Target, a predicted acetyltransferase from Kytococcus: MSEVTIRSNPETSRYEALLDGEVVGLADYRLAGQTMEITHTETDAGHQGQGIAGQVVRTALDDARSKGLSVIPTCPYVENWISEHPDYQDLLAEKR

Starting antibody Fv, with heavy chain (HC) and light chain (LC) each numbered sequentially: VH: EVQLVESGGGLVQPGRSLRLSCAASGFNFDYGNMHWVRQAPGKGLEWVSGINGILGRTDYADSVKGRFTISRDNAKNSLYLQMNSLRAEDTALYYCAKDEFDDDDDNRYLAYWGQGTLVTVSS VL: DIQMTQSPSSLSASVGDRVTITCRASQSIGIALNWFQHKPGKAPKLLIYGASSLQSGVPSRFSGSGSGTDFTLTISSLQPEDFATYYCQQSYFYTPTTFGQGTKLEIK

Folding the sequences together gives this model.
Amino acid sequence: MSEVTIRSNPETSRYEALLDGEVVGLADYRLAGQTMEITHTETDAGHQGQGIAGQVVRTALDDARSKGLSVIPTCPYVENWISEHPDYQDLLAEKR
Amino acid sequence: EVQLVESGGGLVQPGRSLRLSCAASGFNFDYGNMHWVRQAPGKGLEWVSGINGILGRTDYADSVKGRFTISRDNAKNSLYLQMNSLRAEDTALYYCAKDEFDDDDDNRYLAYWGQGTLVTVSS
Amino acid sequence: DIQMTQSPSSLSASVGDRVTITCRASQSIGIALNWFQHKPGKAPKLLIYGASSLQSGVPSRFSGSGSGTDFTLTISSLQPEDFATYYCQQSYFYTPTTFGQGTKLEIK
Repeated sequence: MSEVTIRSNPETSRYEALLDGEVVGLADYRLAGQTMEITHTETDAGHQGQGIAGQVVRTALDDARSKGLSVIPTCPYVENWISEHPDYQDLLAEKR
Repeated sequence: EVQLVESGGGLVQPGRSLRLSCAASGFNFDYGNMHWVRQAPGKGLEWVSGINGILGRTDYADSVKGRFTISRDNAKNSLYLQMNSLRAEDTALYYCAKDEFDDDDDNRYLAYWGQGTLVTVSS
Repeated sequence: DIQMTQSPSSLSASVGDRVTITCRASQSIGIALNWFQHKPGKAPKLLIYGASSLQSGVPSRFSGSGSGTDFTLTISSLQPEDFATYYCQQSYFYTPTTFGQGTKLEIK
């Protein structure tokens, strides 16, 4: 069922979910030094409830880990996502 | 298993202060989003305040803004509600709650609740 | 911010009946709508999250539907233990969460 592909678009500083060539989800970020701040997420209204936002966020966080970056999840969706995914909590720039 | 135990309720005069506590166990408290919800006698449930686990953001119902402060102490696995300038309408059973988040629809639902602690504000 | 209006405020029904409770949001909340059961002397219990997802351990006679502004909780065959007050809760992520005023279900 996951026919969505996720791509990095560094020219627009976002990750994009593509379905049949159309962007159906995204996560915007800012880079500052060793930190990726994920500022905004969207899922197309016609595609909500299909796990797209979670796939975009997971890909962005996996990519941040591979690049040695820490993460600031200012987007409320990403903040809530990380709170439920312990394997990604080591990425947080501010430790609690 | 997730457990939440509230304490600190009691009888207090209007204009005074009271601090509620909630002892949490059974999950990683450091990252859990926590809430206070109350029910006044004969009334429905009213969300009072919440604090996020990751960035520590807080929010409050309009009825308590400026008077109540939510806080957490991760070393003690504890959530607090400092209630200042108490009024008769603050009389209620106060519940501690922990949410969970649905990845797909940005939905934070109050999955776990304590049994509540009673606050009575009366002359 | 977002007001939640439940209908009816109270309801009497017999064991075995199909019961429907509705909740309307003052603005679209997508599917960020949850349903709770609350019995006197007990903590509220989550039944349905995300409009239609059944919480673990909740009997399959409970179901939820809806999106946007109009939502429904259905009990397909009412049981004696279902006597309670039911609340909807909106949890749309940019606003403080709010509850509906409750629906008291009494069993004849």

All structures and binding outcomes here were computed, and none was checked by experiment.

## Mutant 1

Swapping N to H at position 52 and I to M at position 54, both in the HC, gave a much weaker predicted binder. In the starting design, HC N52 hydrogen-bonded to target E79, while HC I54, also in CDR-H2, nestled among target P73, E79, I82, S83 and L92. The mutant could not be placed reliably on the target. A bulkier histidine or a longer, more flexible methionine may have spoiled that fit. The starting design remained the baseline.

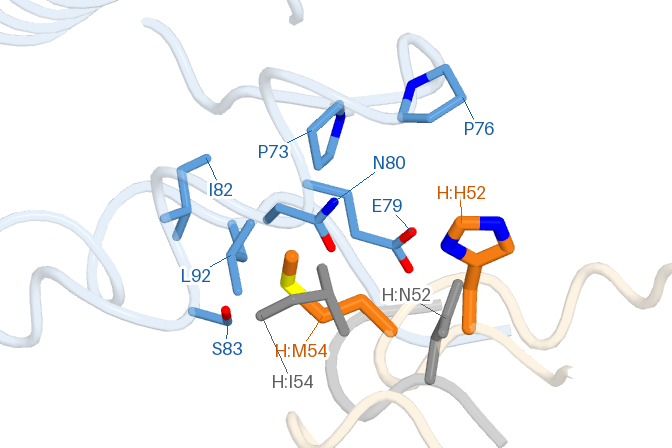
HC N to H at position 52 and I to M at position 54, with old side chains gray, new ones orange, and target residues including P73, E79 and L92 blue. Throughout, dashed lines are the polar contacts of just the one model drawn; the text counts only contacts that most of the models share.

## Mutant 2

The mutations F to R at HC position 101 and F to L at LC position 93 compromised predicted affinity. HC F101 in CDR-H3 had rested against target Y77, N80, W81 and E84, and LC F93 in CDR-L3 against target P76. No dependable complex emerged. Arginine might have paired with target E84, but was perhaps a poor substitute for a ring among aromatic neighbours. Neither mutation was kept.

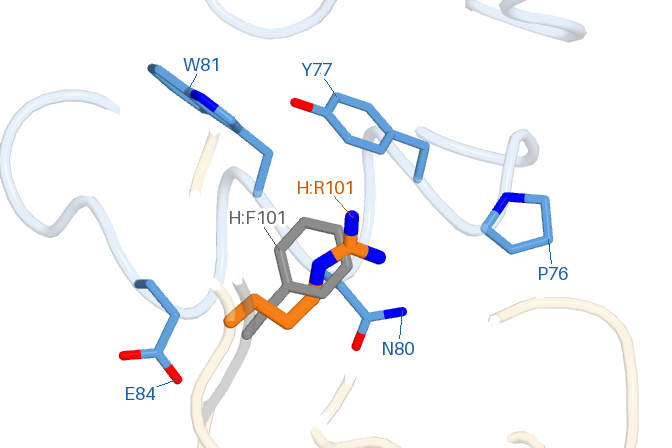
HC F to R at position 101, beside target Y77, N80, W81 and E84.

## Mutant 3

Here I to K at HC position 54, with D to Y at HC position 103, sharply lowered predicted binding. HC D103 in CDR-H3 had lain against target W81 and hydrogen-bonded through its backbone to target Y77. The mutant's placement was uncertain. Lysine would have brought a charge into the partly nonpolar site of HC I54, and tyrosine may have crowded the target's rings. The baseline stood.

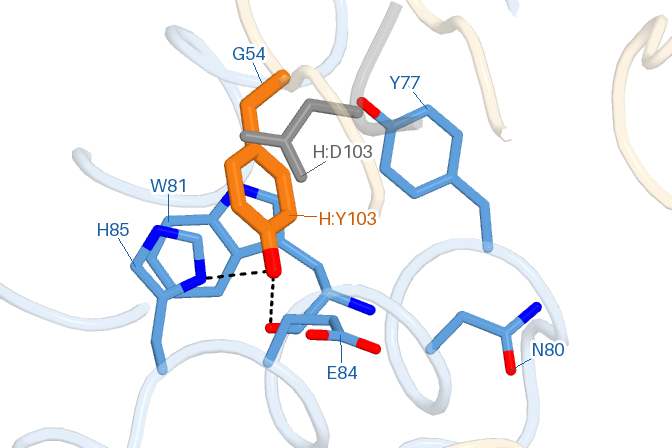
HC D to Y at position 103, near target Y77, W81 and H85.

## Mutant 4

Swapping D to L at HC position 103 and F to M at LC position 93 left a weaker predicted binder, and both were dropped. The old residues had touched target Y77 and W81, and target P76, respectively. Without a trustworthy model the new contacts were unknown, though the result gave no sign that a nonpolar side chain suited target W81 better than aspartate did.

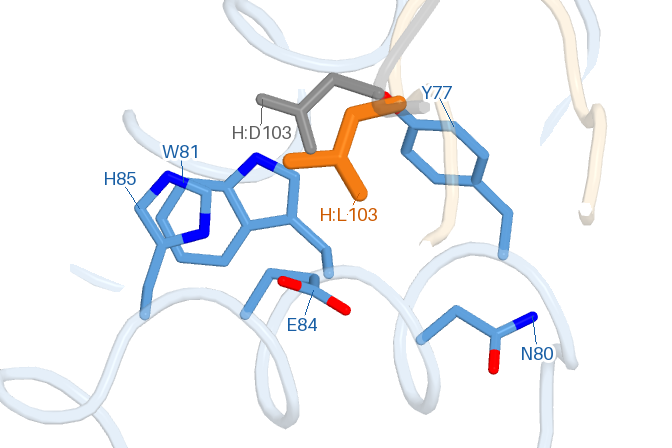
HC D to L at position 103, with target Y77, N80 and W81.

## Mutant 5

The mutations R to K at HC position 57 and P to Y at LC position 96 boosted predicted affinity. HC R57 in CDR-H2 had formed a salt bridge with target E79 and a hydrogen bond to the backbone of target T74, whereas the lysine made no lasting contact. LC position 96 in CDR-L3 had no steady partner on the target before or after, and LC F93 lost its packing against target P76. The contacts did not explain the gain. This mutant became the baseline.

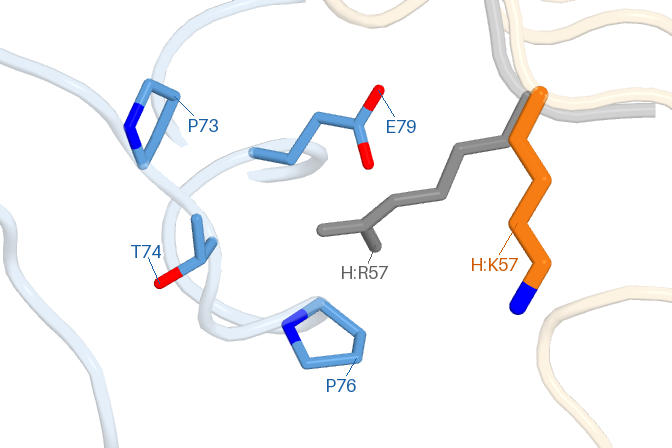
HC R to K at position 57, near target T74 and E79.

## Mutant 6

Here Y to L at HC position 31 and F to W at HC position 101 greatly reduced modelled binding. In the baseline, HC Y31 in CDR-H1 leaned on target S83, Q89 and L92, and HC F101 still sat by target Y77 and W81. No reliable binding geometry was found. Tryptophan may have been too large, or leucine too small to replace the tyrosine ring. Both were discarded.

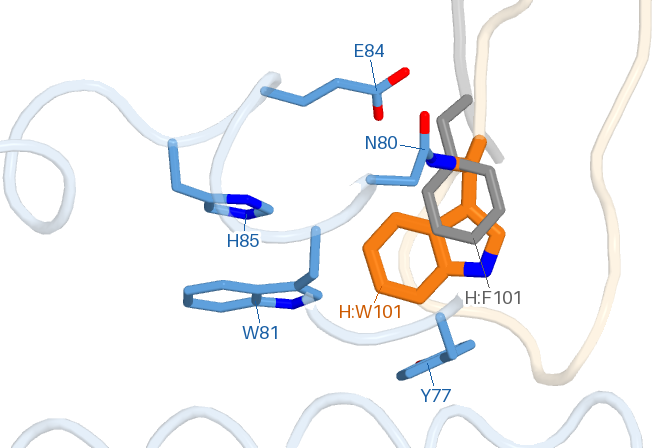
HC F to W at position 101, alongside target Y77, W81 and E84.

## Mutant 7

Swapping D to Y at HC position 104 and S to N at LC position 53 produced a stronger predicted binder. HC D104 in CDR-H3 had shared a backbone-to-backbone hydrogen bond with target G49. The tyrosine instead lay along target G49, Q50 and G51. Glycines leave the backbone exposed, which can suit a flat ring. LC position 53 in CDR-L2 made no steady contact in either form, so the tyrosine seemed the likelier contributor, although it was not tested alone. Both entered the baseline.

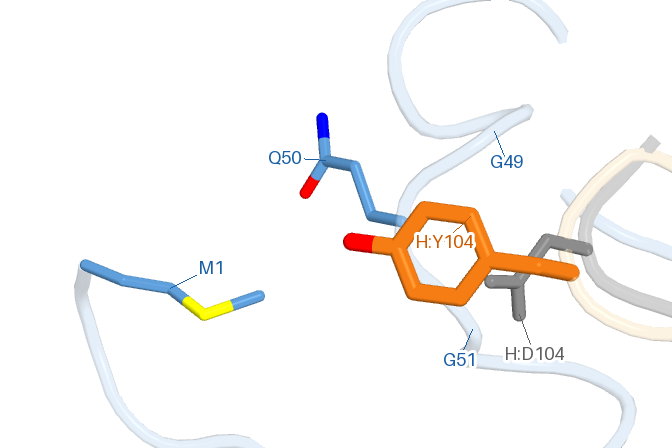
HC D to Y at position 104, with target G49, Q50 and G51.

## Mutant 8

The HC mutations N to D at position 28 and D to L at position 105 improved computed affinity. HC N28 in CDR-H1 had only grazed target Q89, as HC D105 in CDR-H3 had target G49, and neither replacement held a contact. Elsewhere, HC Y31 gained packing against target K95, HC D103 stopped packing against target Y77, and HC E100 no longer sat close to the like-charged target E84. The benefit may therefore have been indirect, perhaps through less repulsion. Both mutations were carried forward.

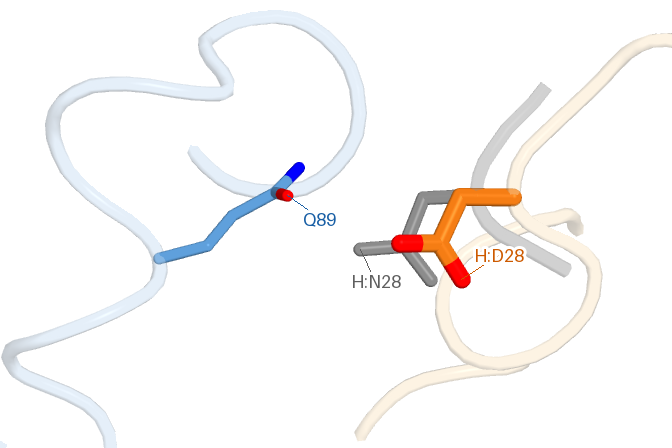
HC N to D at position 28, near target Q89.

## Mutant 9

Here F to N at HC position 101 and D to E at HC position 103 lowered predicted binding steeply. Both baseline residues had packed against target W81. HC D103 had also hydrogen-bonded to it, and the backbone of HC F101 to target E84. The mutant found no convincing placement. Asparagine gave up the aromatic surface, and the longer glutamate may have misaligned a hydrogen bond. The baseline was unchanged.

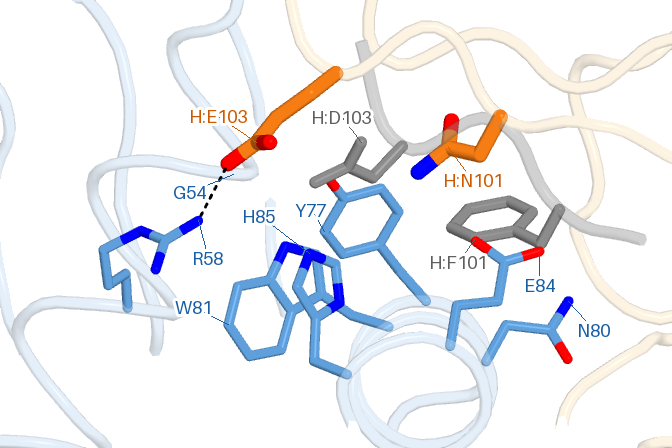
HC F to N at position 101 and D to E at position 103, with target Y77, W81 and E84.

## Mutant 10

Swapping I to Y at HC position 54 and Y to N at HC position 104 made a far weaker predicted binder, which was set aside. The complex was too uncertain to show new contacts. Tyrosine may have overfilled the space HC I54 occupied by target P73, I82 and L92, while asparagine lacked the ring that had covered target G49 to G51.

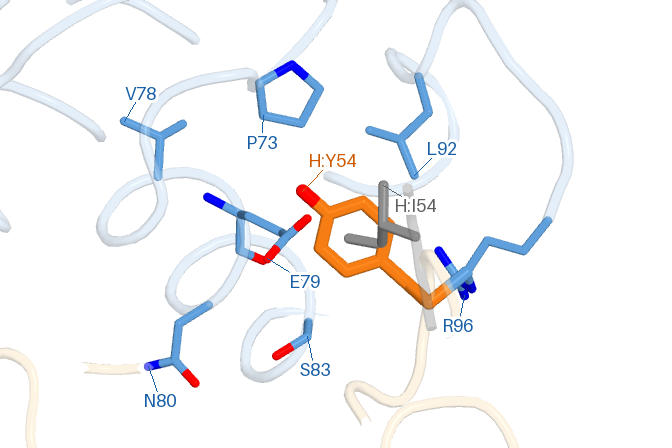
HC I to Y at position 54, among target P73, E79, S83 and L92.

## Mutant 11

The HC mutations L to H at position 55 and R to L at position 108 severely compromised predicted affinity. HC L55 in CDR-H2 had pressed against target P73, T74 and E79, with a backbone hydrogen bond to the last. The Fv now docked differently, leaving HC H55 without a stable contact. HC position 108 in CDR-H3, unengaged in the baseline, just brushed target Q34. Losing the leucine's packing may have unseated CDR-H2. Neither mutation was retained.

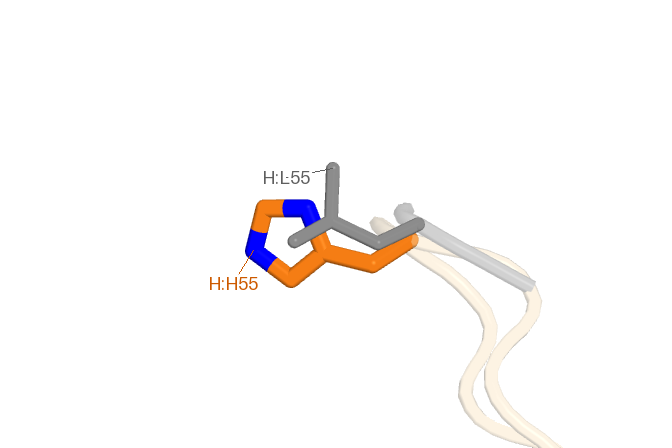
HC L to H at position 55, with the old binder laid onto the new pose and no target residue near enough to draw.

## Mutant 12

Here G to Y at HC position 56 and F to L at HC position 101 cut expected binding heavily. HC G56 in CDR-H2 had lightly touched target E79 and R96, and the mutant gave no credible complex. The loop may have needed glycine's small size or flexibility, and leucine may have matched target Y77 and W81 less well than phenylalanine. The baseline held.

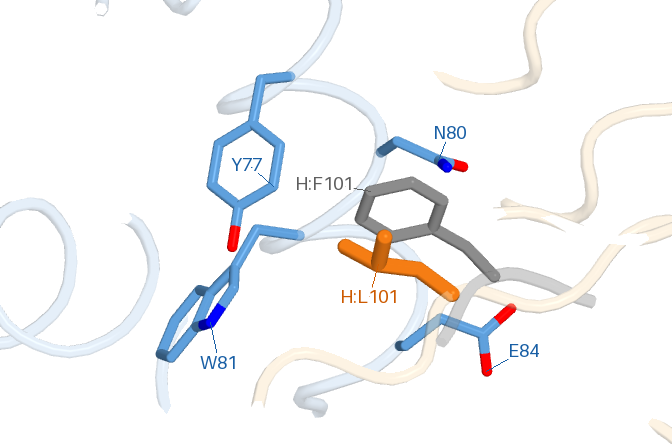
HC F to L at position 101, next to target Y77, N80, W81 and E84.

## Mutant 13

With Y swapped to S at HC position 31 and I to N at HC position 54, the Fv ended up a much weaker predicted binder. HC Y31 had met target Q89, L92 and K95, sharing L92 with HC I54. No new contacts could be assigned with confidence, but two small polar residues probably removed much of the nonpolar packing there. Both were rejected.

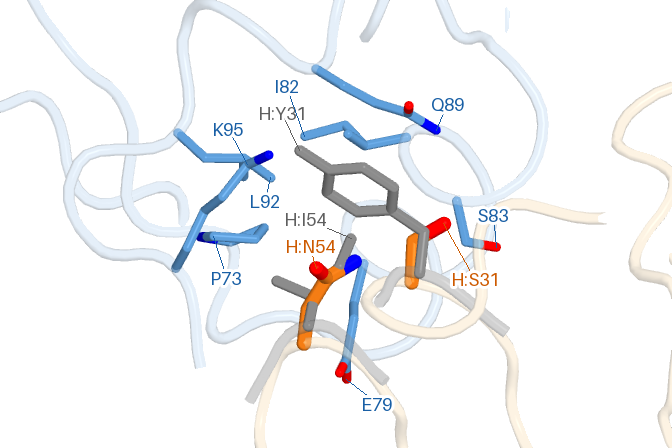
HC Y to S at position 31 and I to N at position 54, laid onto the baseline pose near target I82, Q89, L92 and K95.

## Mutant 14

The HC mutations I to D at position 54 and R to H at position 108 greatly weakened computed affinity and were not kept. The mutant had no well-defined bound position. Since HC R108 had lacked a steady contact, suspicion fell on the aspartate, which would have replaced nonpolar packing with a negative charge beside target E79.

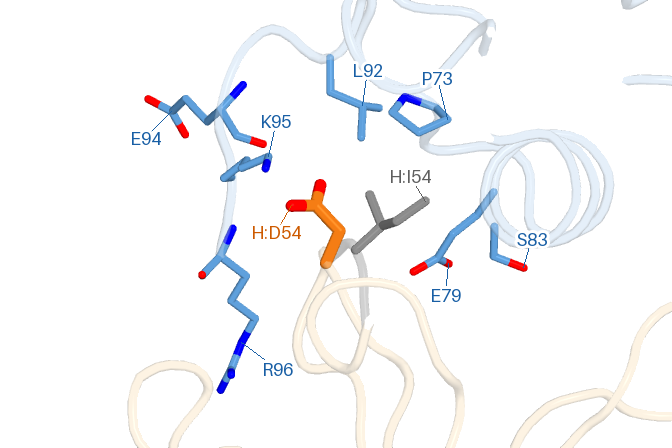
HC I to D at position 54, laid onto the baseline pose near target P73, E79 and L92.

## Mutant 15

Here L to T at HC position 55 and G to S at HC position 56 lowered predicted binding by a wide margin. HC T55 packed against and hydrogen-bonded to target E79, but lacked the leucine's contacts with target P73 and T74. HC S56 only skimmed target R96. Packing was also lost between HC Y31 and target K95, HC N52 and target E79, and HC I54 and target P73. A hydrogen bond apparently could not offset this broader loosening, and the baseline stayed.

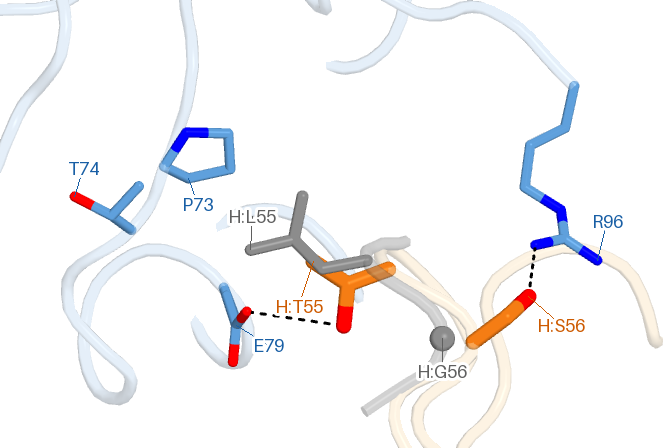
HC L to T at position 55 and G to S at position 56, with target P73, T74, E79 and R96.

## Final design

Mutant 8 was the best design, with far better predicted binding than the start. It carried the new residues HC D28, K57, Y104 and L105, and LC N53 and Y96.

Final sequence: VH: EVQLVESGGGLVQPGRSLRLSCAASGFDFDYGNMHWVRQAPGKGLEWVSGINGILGKTDYADSVKGRFTISRDNAKNSLYLQMNSLRAEDTALYYCAKDEFDDYLDNRYLAYWGQGTLVTVSS VL: DIQMTQSPSSLSASVGDRVTITCRASQSIGIALNWFQHKPGKAPKLLIYGASNLQSGVPSRFSGSGSGTDFTLTISSLQPEDFATYYCQQSYFYTYTTFGQGTKLEIK

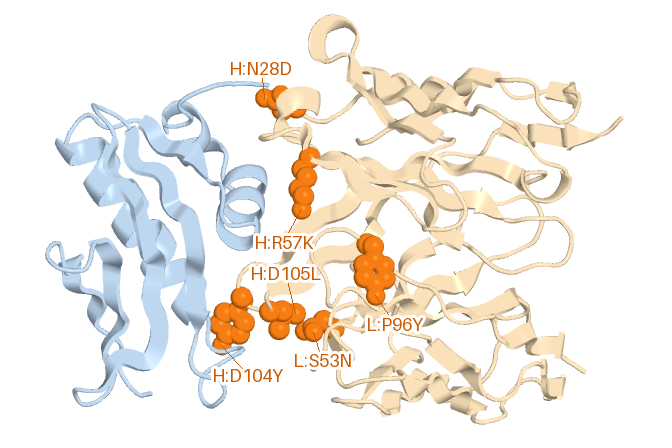
The final complex, with the target pale blue, the binder pale orange and side chains that differ from the start as orange spheres.

## What the predictions favored

The predictions favored aliphatic side chains in CDR-H2, with HC I54 against target P73, I82 and L92 and HC L55 against target P73 and T74, followed by the small HC G56. In CDR-H3 they favored phenylalanine at HC position 101 against target Y77 and W81, a short hydrogen-bonding aspartate at HC position 103, and tyrosine at HC position 104 over target G49 to G51. Around these, HC N52 and N33 supplied hydrogen bonds to target E79 and N80, respectively. HC Y31 offered a ring to target Q89, L92 and K95, as LC Y94 did to target P76 and Y77.

The changes to avoid were charged, polar, longer or bulkier replacements for HC I54, polar ones for HC L55, and departures from HC F101 or D103, even conservative ones. The salt bridge to target E79 appeared dispensable, and removing the acids at HC positions 104 and 105 accompanied predicted gains. Because every mutation came paired with another, each preference for a single position remained an inference.